# Changing a nanobody against Lsr2

The target is the Lsr2 protein from Streptomyces, possibly a single domain of it: MTHRHIALHTHQKEKHMPINDEDDVTPAEAARIVWLAARKEFRESRGKSGARFERKIDRLLDRAAVREDEKRAIRAEVEQAKRAAEYAKKRDKAVERATRKTSWW

The starting nanobody, numbered sequentially along its chain, is: EVQLQASGGGLVQAGGSLRLSCAASGSRAVMIVAAWYRQSPGKERELVAKSNPFSTEYADSVKGRFTISNDAAKNTVDLQMNSLKPEDTAVYYCNAVILRRRNRETTEDDVWGQGTQVTVSS

Computed backbone of the complex, before any changes:
Amino acid sequence: MTHRHIALHTHQKEKHMPINDEDDVTPAEAARIVWLAARKEFRESRGKSGARFERKIDRLLDRAAVREDEKRAIRAEVEQAKRAAEYAKKRDKAVERATRKTSWW
Amino acid sequence: EVQLQASGGGLVQAGGSLRLSCAASGSRAVMIVAAWYRQSPGKERELVAKSNPFSTEYADSVKGRFTISNDAAKNTVDLQMNSLKPEDTAVYYCNAVILRRRNRETTEDDVWGQGTQVTVSS
């Protein structure tokens, strides 16, 4: 078990994030989940088990969660690369300013 | 945690139209059942429209004038209100059953939105 999941949930204290692209379910997944939920409810209202439909729903939601975790990881890598580039630019400017000052010799 | 936000209300003349929208926010939430209710001053909250994949229900007083629609991909439920009458004046509330999976557990929550005022002048 990797700790990747734990790191992604460290900000859960902002309990309701009104816009969160890490939570996307595709239109096809959503439509299928709605239908599966209705079929589960229909069977349960007749006294029968809805477990088969529940398992299908769980698989779809788990698949979506994995996909969104991968997107978050990629975005984090891109952001880290941007910060590294910004730091390198600041360092290069500082070196250039120091070099110019001494070159007036 | 899932929240519902209703919008689209306002003042309109009799015979006019309005479209109410209700959107769910929250992680991995799917709106599987949705409804609109309304409440006039001094009256109890009444069902206006309810939708699930098998059926759509409307109050008799709004049949043919109002249309409920779900968009599971956007996690929204809308109420198109046409041919509005002064009797339709009320605070409108959206309600939904939200299916969500967190920590390998799937839950179904019955959630209510804040009301939005609809006023129909004669």

Nothing here is measured in an assay: all structures and effects on binding are a model's predictions.

## Design 1

Phe54Gly, in the binder's CDR2 loop, is predicted to weaken binding, so the starting sequence remains the baseline, the best design so far. Phe54 rests against target Trp35, Ala38 and Phe42. Glycine has no side chain to cover this hydrophobic patch, and the nanobody can no longer be placed reliably, perhaps because nothing compensates for the missing ring.

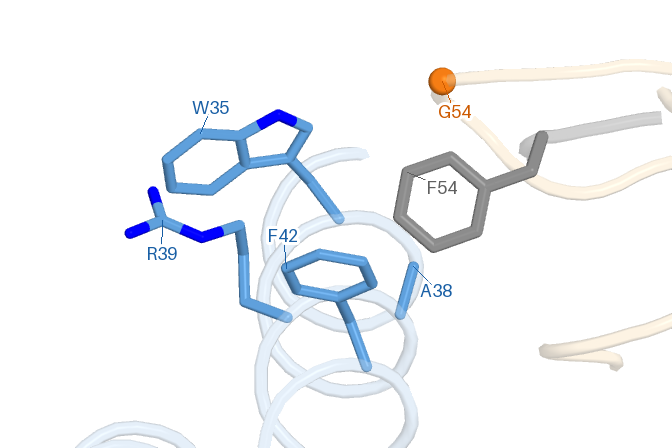
Phe54Gly, with the old side chain in gray, the new residue in orange, and target Trp35, Ala38, Arg39 and Phe42 in blue. Only one of the repeated predictions is pictured each time, with dashes for its possible hydrogen bonds; the text follows the consensus of the predictions, so the two can differ.

## Design 2

Phe54Ser in CDR2, with Arg101Lys and Arg104Lys in CDR3, leaves predicted binding about the same, and the baseline stands. Ser54 keeps contact with target Ala38 and hydrogen-bonds to Glu41, which may offset losing the ring. Binder Arg101 forms salt bridges with target Asp58 and Asp62, whereas Lys101 retains only the latter. Position 104 makes no lasting contact either way.

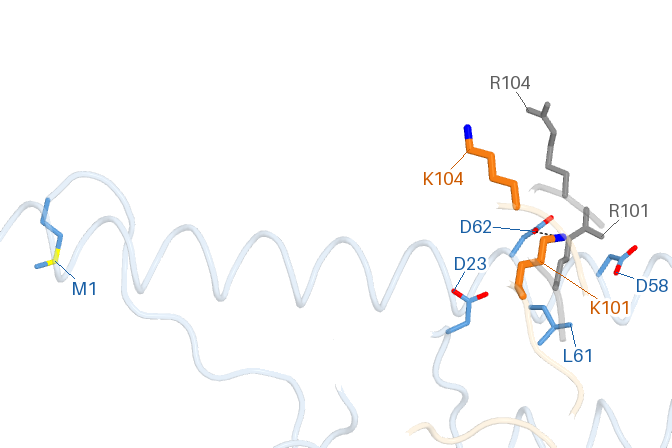
Arg101Lys and Arg104Lys, with target residues including Asp58, Leu61 and Asp62.

## Design 3

With Arg28Leu in CDR1 and Pro53Ala in CDR2, the modelled interface improves, and both changes enter the baseline. Arg28 sits near target Arg72, where like charges can repel. Leu28 instead nestles against target Asp24, Ala64 and Ala65, with a backbone hydrogen bond to Asp24. In the shifted pose, Ala53 keeps proline's contact with target Val34 but loses Trp35 and Ala38. Trading repulsion for packing is a plausible benefit, though this design cannot separate the two changes.

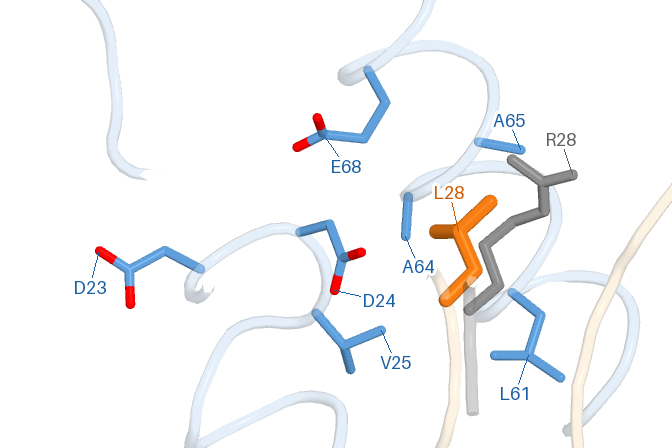
Arg28Leu among target residues including Asp24, Ala64 and Ala65.

## Design 4

Thr106Phe in CDR3 is expected to reduce affinity and is dropped. Threonine hydrogen-bonds to target Asp58, while the phenyl ring, which has no donor group, lies against target Glu54. Losing the polar link probably costs more than the ring supplies, even with a new salt bridge between binder Glu108 and target Lys40.

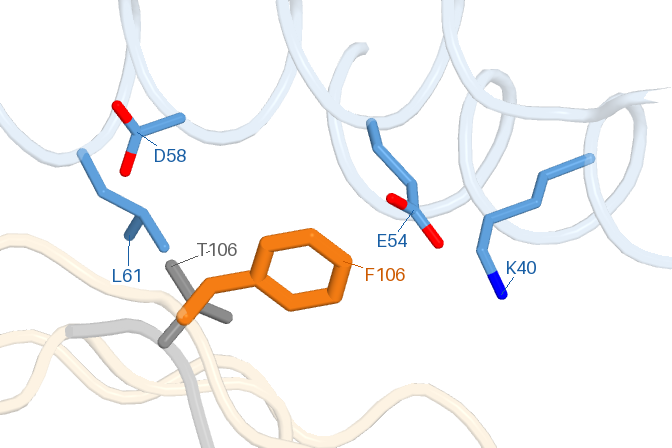
Thr106Phe beside target Lys40, Glu54, Asp58 and Leu61.

## Design 5

After Met31Pro and Ile32Leu in CDR1, predicted binding is much weaker, and neither is kept. Local contacts do not explain this: position 31 still grazes target Val34, and position 32 still meets target Val34 and Ala37. However, the pose moves, and binder Leu28 loses its hydrogen bond to target Asp24 and its contact with Ala64. Proline's restricted backbone or leucine's different branching may reshape the loop.

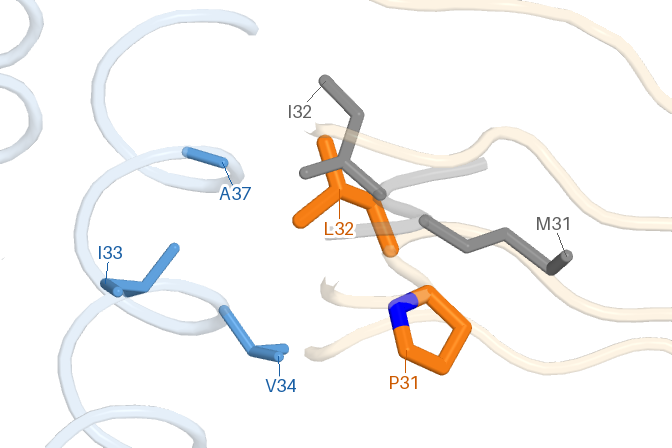
Met31Pro and Ile32Leu near target Ile33, Val34 and Ala37.

## Design 6

Leu28Tyr and Ile32Tyr, both in CDR1, are predicted to weaken binding greatly and are discarded. In the baseline, Leu28 fits against target Asp24, Ala64 and Ala65, and binder Ile32 against target Val34 and Ala37. The variant has no dependable bound arrangement. Tyrosine may be too bulky for one or both of these sites.

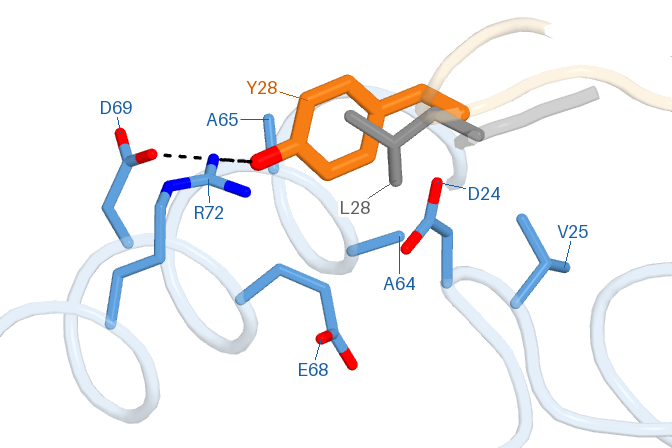
Leu28Tyr with target residues including Asp24, Ala64, Ala65 and Arg72.

## Design 7

With Phe54Asp in CDR2 and Arg101Ile in CDR3, the modelled interface deteriorates sharply, so the baseline holds. Aspartate puts a charge where a ring lay against target Trp35, Ala38 and Arg39, and isoleucine cannot reproduce arginine's salt bridges to target Asp58 and Asp62. Either could be responsible, but the new pose is too uncertain to interpret.

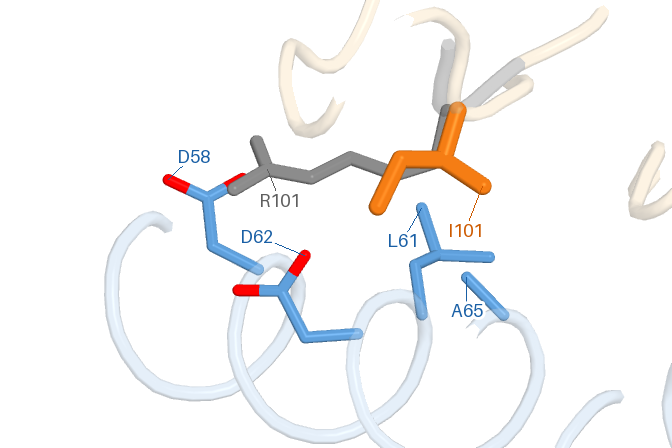
Arg101Ile, with the variant laid onto the earlier pose beside target Asp58, Leu61, Asp62 and Ala65.

## Design 8

Arg101Lys alone makes little difference to expected affinity and is not adopted. Lysine preserves this CDR3 position's packing against target Leu61 and its salt bridge to Asp62, but gives up the bridge to Asp58. A long, positively charged side chain that reaches Asp62 therefore seems sufficient.

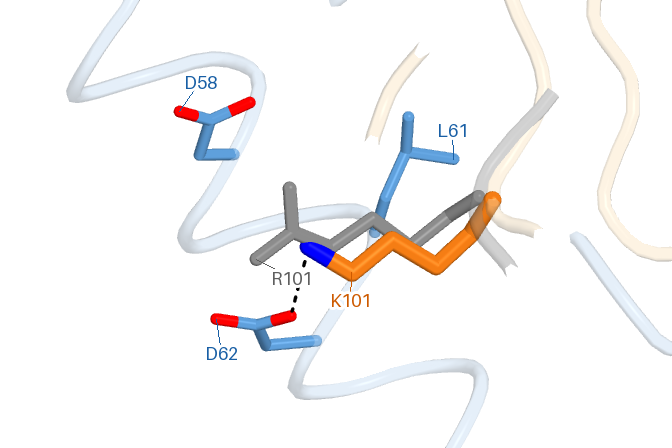
Arg101Lys next to target Asp58, Leu61 and Asp62.

## Design 9

Leu99Ile in CDR3 is predicted to strengthen binding and joins the baseline. Both isomers lie against Ile57 on a target helix, and elsewhere binder Phe54 loses contact with target Arg39, so the contacts offer no clear explanation. Isoleucine branches closer to the backbone, which might improve the fit or steady the loop.

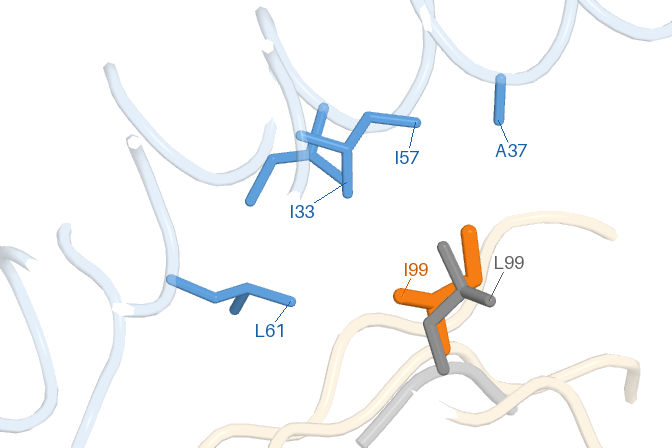
Leu99Ile with target Ile33, Ala37, Ile57 and Leu61.

## Design 10

Leu28Arg in CDR1, Ser55Gly in CDR2 and Ile98Phe in CDR3 together make predicted binding far weaker, and none is retained. Leu28 touches target Ala64 and Ala65, whereas Arg28 keeps only Ala65 of that pair and hydrogen-bonds to its backbone. It gains a salt bridge to target Asp69 but again approaches the positive Arg72. Binder positions 55 and 98 have no stable target contact before or after, so suspicion falls on Arg28, although the others could alter loop shape.

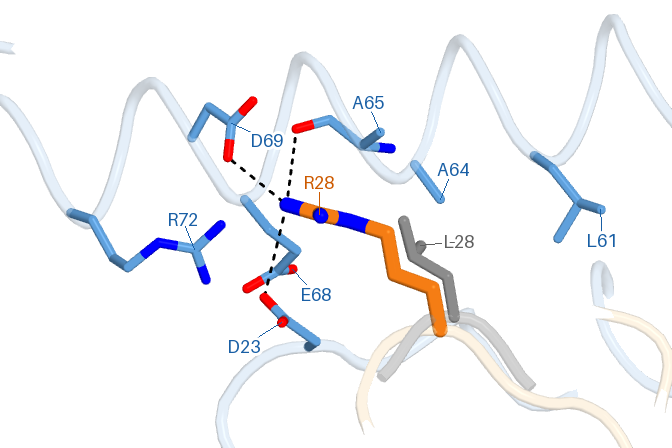
Leu28Arg amid target residues including Ala64, Ala65, Asp69 and Arg72.

## Design 11

Gly26Tyr in CDR1 and Thr106Arg in CDR3 leave expected affinity roughly unchanged, and the baseline stays. Tyr26 only brushes target Asp24. Arg106 replaces threonine's hydrogen bond with salt bridges to target Glu54 and Asp58, and lies along Ile57 and Leu61. Extra contacts need not bring a net gain, perhaps because immobilizing and desolvating a long, charged side chain has a price.

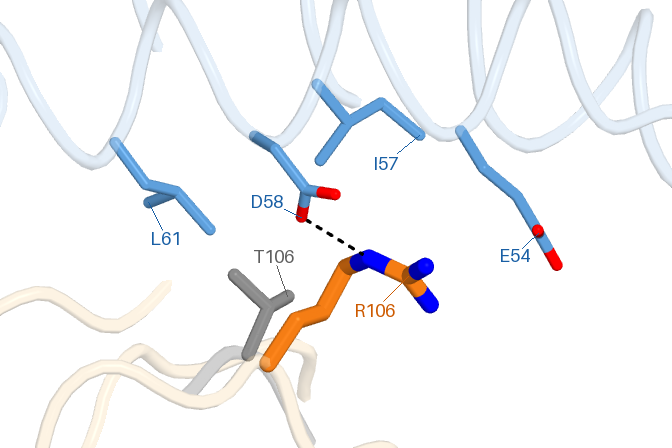
Thr106Arg alongside target Glu54, Ile57, Asp58 and Leu61.

## Design 12

Val33Lys in CDR1, Phe54Gly in CDR2 and Arg100Ser in CDR3 are expected to enhance affinity, and all three pass into the baseline. Val33 has no consistent target partner, but Lys33 forms a salt bridge with target Glu41 as the pose shifts. Gly54 gives up target Trp35 and Ala38, and binder position 100 loses a faint contact with target Leu61.

Phe54Gly alone is unfavorable in design 1, so its effect seems to depend on the surrounding sequence or to be outweighed here. The new salt bridge may contribute, but no single change can be credited.

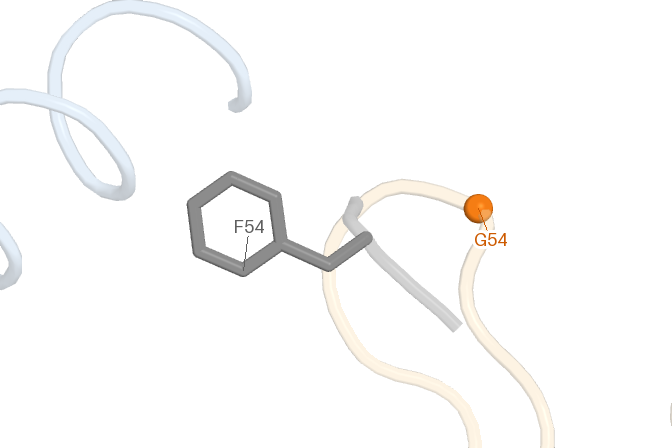
Phe54Gly, with the old binder laid onto the new pose and no target residue near enough to draw.

## Design 13

Predicted binding holds about level with Ala29Thr in CDR1, which is not kept. Alanine skims target Val25, and threonine only skims Asp24 and Val25, suggesting a peripheral position. As the pose adjusts, binder Leu28 trades its backbone hydrogen bond with target Asp23 for one with Asp24.

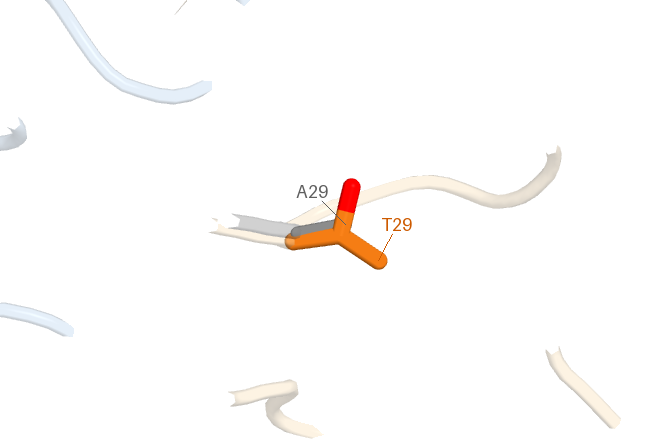
Ala29Thr, with no target residue close enough to show.

## Design 14

Arg101Tyr in CDR3 is expected to reduce affinity substantially and is rejected. Arginine's contacts with target Leu61 and Asp62 disappear, and the nanobody adopts a different pose. There, Tyr101 hydrogen-bonds to target Asp23 and meets Val25, Ala30 and Ile33. Since lysine is tolerated at this position, the positive charge probably helps hold CDR3 against the acidic helix.

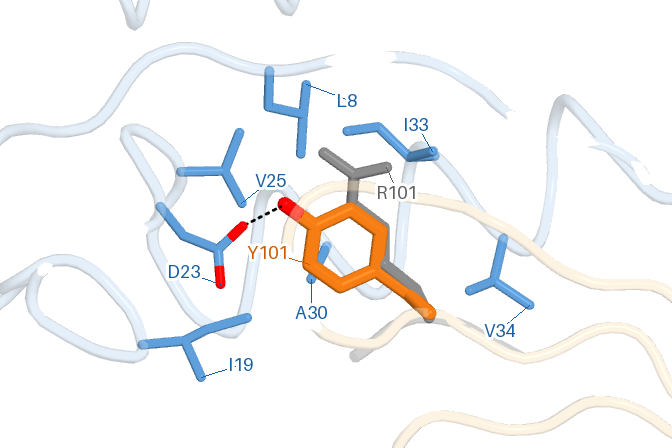
Arg101Tyr, with the old binder laid onto the new pose near target residues including Asp23, Val25, Ala30 and Ile33.

## Design 15

With Leu28Arg alone, the modelled interface deteriorates markedly, so the baseline keeps leucine. Leu28 spans the target loop at Asp23, Asp24 and Val25 and the helix at Ala64 and Ala65, with a backbone hydrogen bond to Asp23. Arginine retains only Ala65. This isolates the CDR1 position and supports the inference from designs 3 and 10 that a medium-sized hydrophobic side chain suits the site.

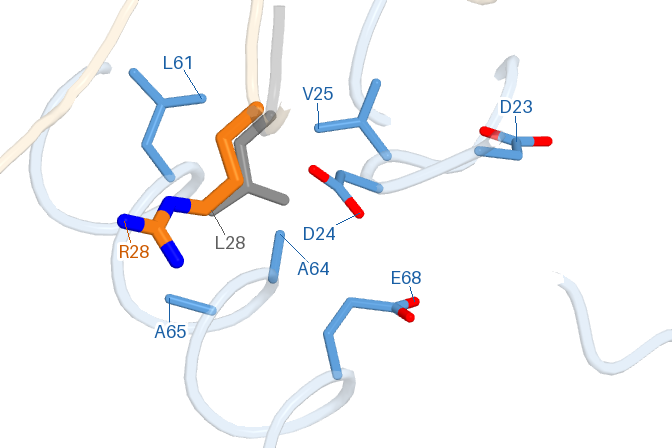
Leu28Arg with target residues including Asp23, Asp24, Val25, Ala64 and Ala65.

## Design 16

Gly26Ala in CDR1, with Ile99Arg and Thr106Ser in CDR3, has little net effect on predicted binding, and the baseline is unchanged. Ala26 loses glycine's glancing contacts with target Asn20 and Asp23. Arg99 maintains packing against target Ile57, presumably through its aliphatic stem, and adds salt bridges to Glu54 and Asp58. Ser106 loses target Leu61 but preserves the hydrogen bond to Asp58. Gains and losses may cancel.

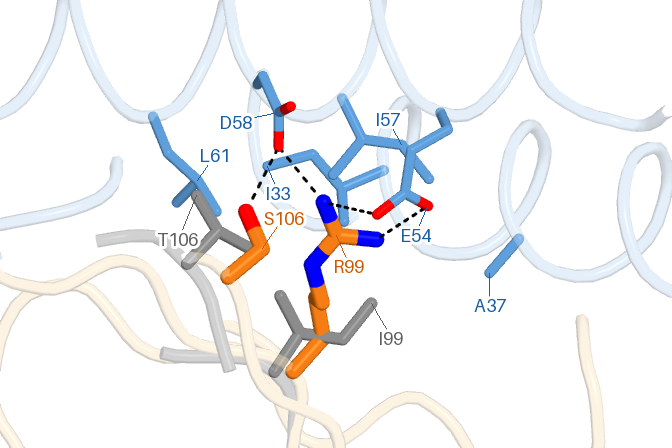
Ile99Arg and Thr106Ser near target residues including Glu54, Ile57, Asp58 and Leu61.

## Design 17

Lys33His in CDR1 leaves expected affinity much as it is, and lysine stays. Histidine replaces the salt bridge to target Glu41 with a hydrogen bond and packing against that residue, so a full charge may be unnecessary. The shifted pose also gives binder Gly26 a backbone hydrogen bond to target Glu22, while bringing binder Glu108 near the like-charged target Glu41.

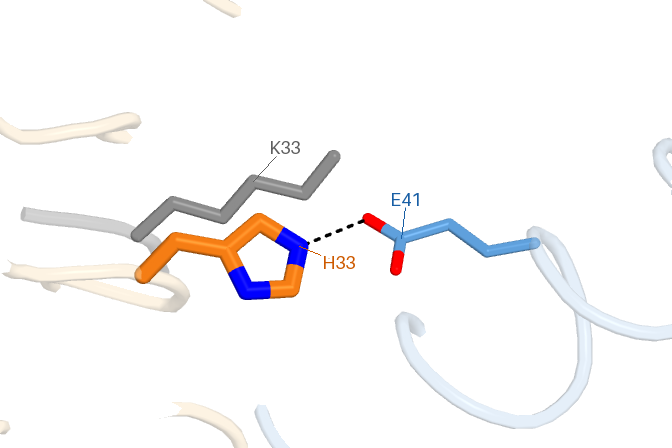
Lys33His beside target Glu41.

## Design 18

Ser27Gly in CDR1 and Arg101Ile in CDR3 are predicted to weaken binding severely and are set aside. No convincing pose emerges. Ser27 makes only marginal contact with target Asp23, whereas binder Arg101 engages target Leu61 and Asp62. The lost charge is the likelier cause, consistent with designs 7 and 14, though glycine could also loosen CDR1.

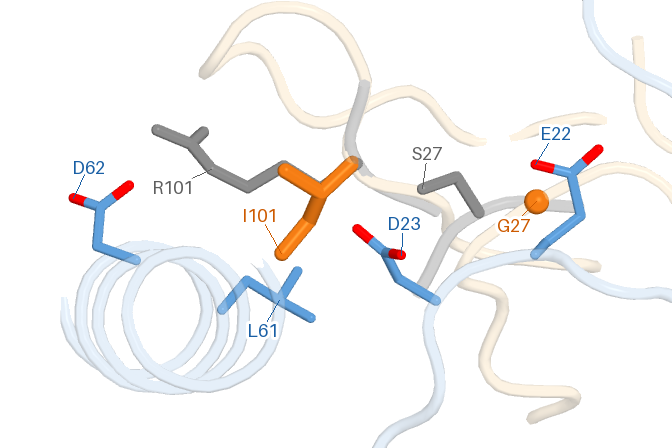
Ser27Gly and Arg101Ile, with the variant laid onto the earlier pose beside target Glu22, Asp23, Leu61 and Asp62.

## Design 19

With Ala29Phe and Lys33Asn in CDR1 and Thr106His in CDR3, predicted binding is about equal to that of the baseline, which stays in place. Phe29 lightly touches target Val25 and Leu61. Asn33 reduces the salt bridge with target Glu41 to a slight contact. His106 loses target Leu61 but keeps the hydrogen bond to Asp58 and packs against Glu54 and Ile57, which may compensate.

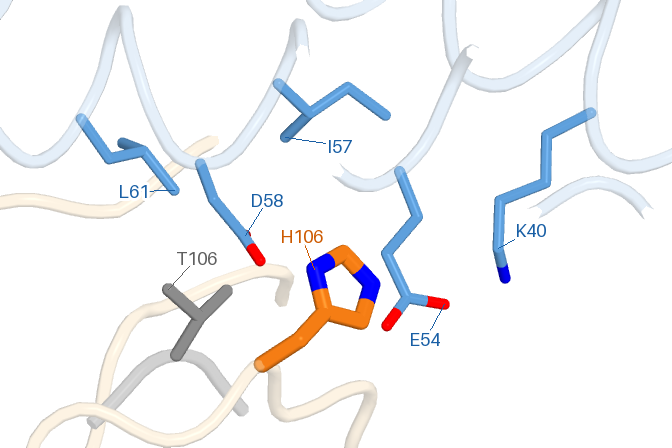
Thr106His with target Lys40, Glu54, Ile57, Asp58 and Leu61.

## The best design

Design 12 is the best overall, carrying Arg28Leu, Val33Lys, Pro53Ala, Phe54Gly, Leu99Ile and Arg100Ser. Its predicted binding is much stronger than the starting nanobody's, although confidence in the modelled interface is only moderate.

Its sequence is: EVQLQASGGGLVQAGGSLRLSCAASGSLAVMIKAAWYRQSPGKERELVAKSNAGSTEYADSVKGRFTISNDAAKNTVDLQMNSLKPEDTAVYYCNAVIISRRNRETTEDDVWGQGTQVTVSS

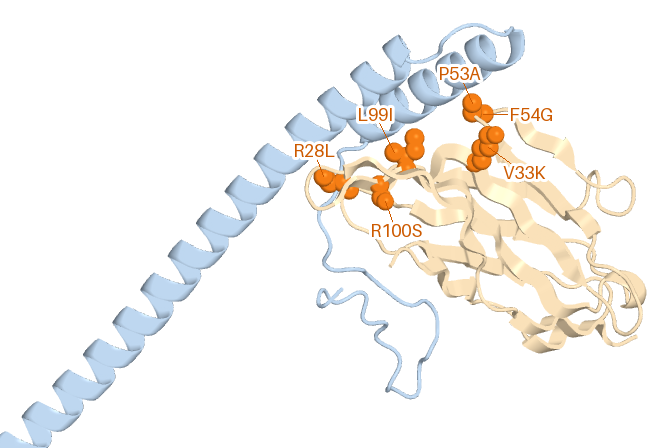
The whole final complex, with the target in pale blue, the binder in pale orange and side chains that differ from the start as orange spheres.

## What this target wants from a binder

The predictions favor a hydrophobic CDR1 face. Binder Leu28 lies between the target's Asp23 to Val25 loop and its Ala64 and Ala65. Binder Val30 covers target Val25, Ala30 and Ile33, and binder Ile32 covers target Val34 and Ala37. Framework Ala73 adds contact with target Pro27. At binder position 33, lysine or histidine can engage target Glu41, though that salt bridge appears replaceable.

In CDR3, they favor isoleucine over leucine at 99 against target Ile57, and arginine or lysine at 101 to meet target Leu61 and Asp62. Position 106 seems to want a hydrogen-bond donor for target Asp58: threonine serves, and serine, histidine and arginine are tolerated alongside other changes.

The predictions argue against arginine at binder position 28, an uncharged replacement such as tyrosine at 101, and phenylalanine at 106. They also disfavor paired tyrosines at 28 and 32, and Pro31 combined with Leu32. Removing the ring at position 54 calls for caution, since it is tolerated here only together with other changes.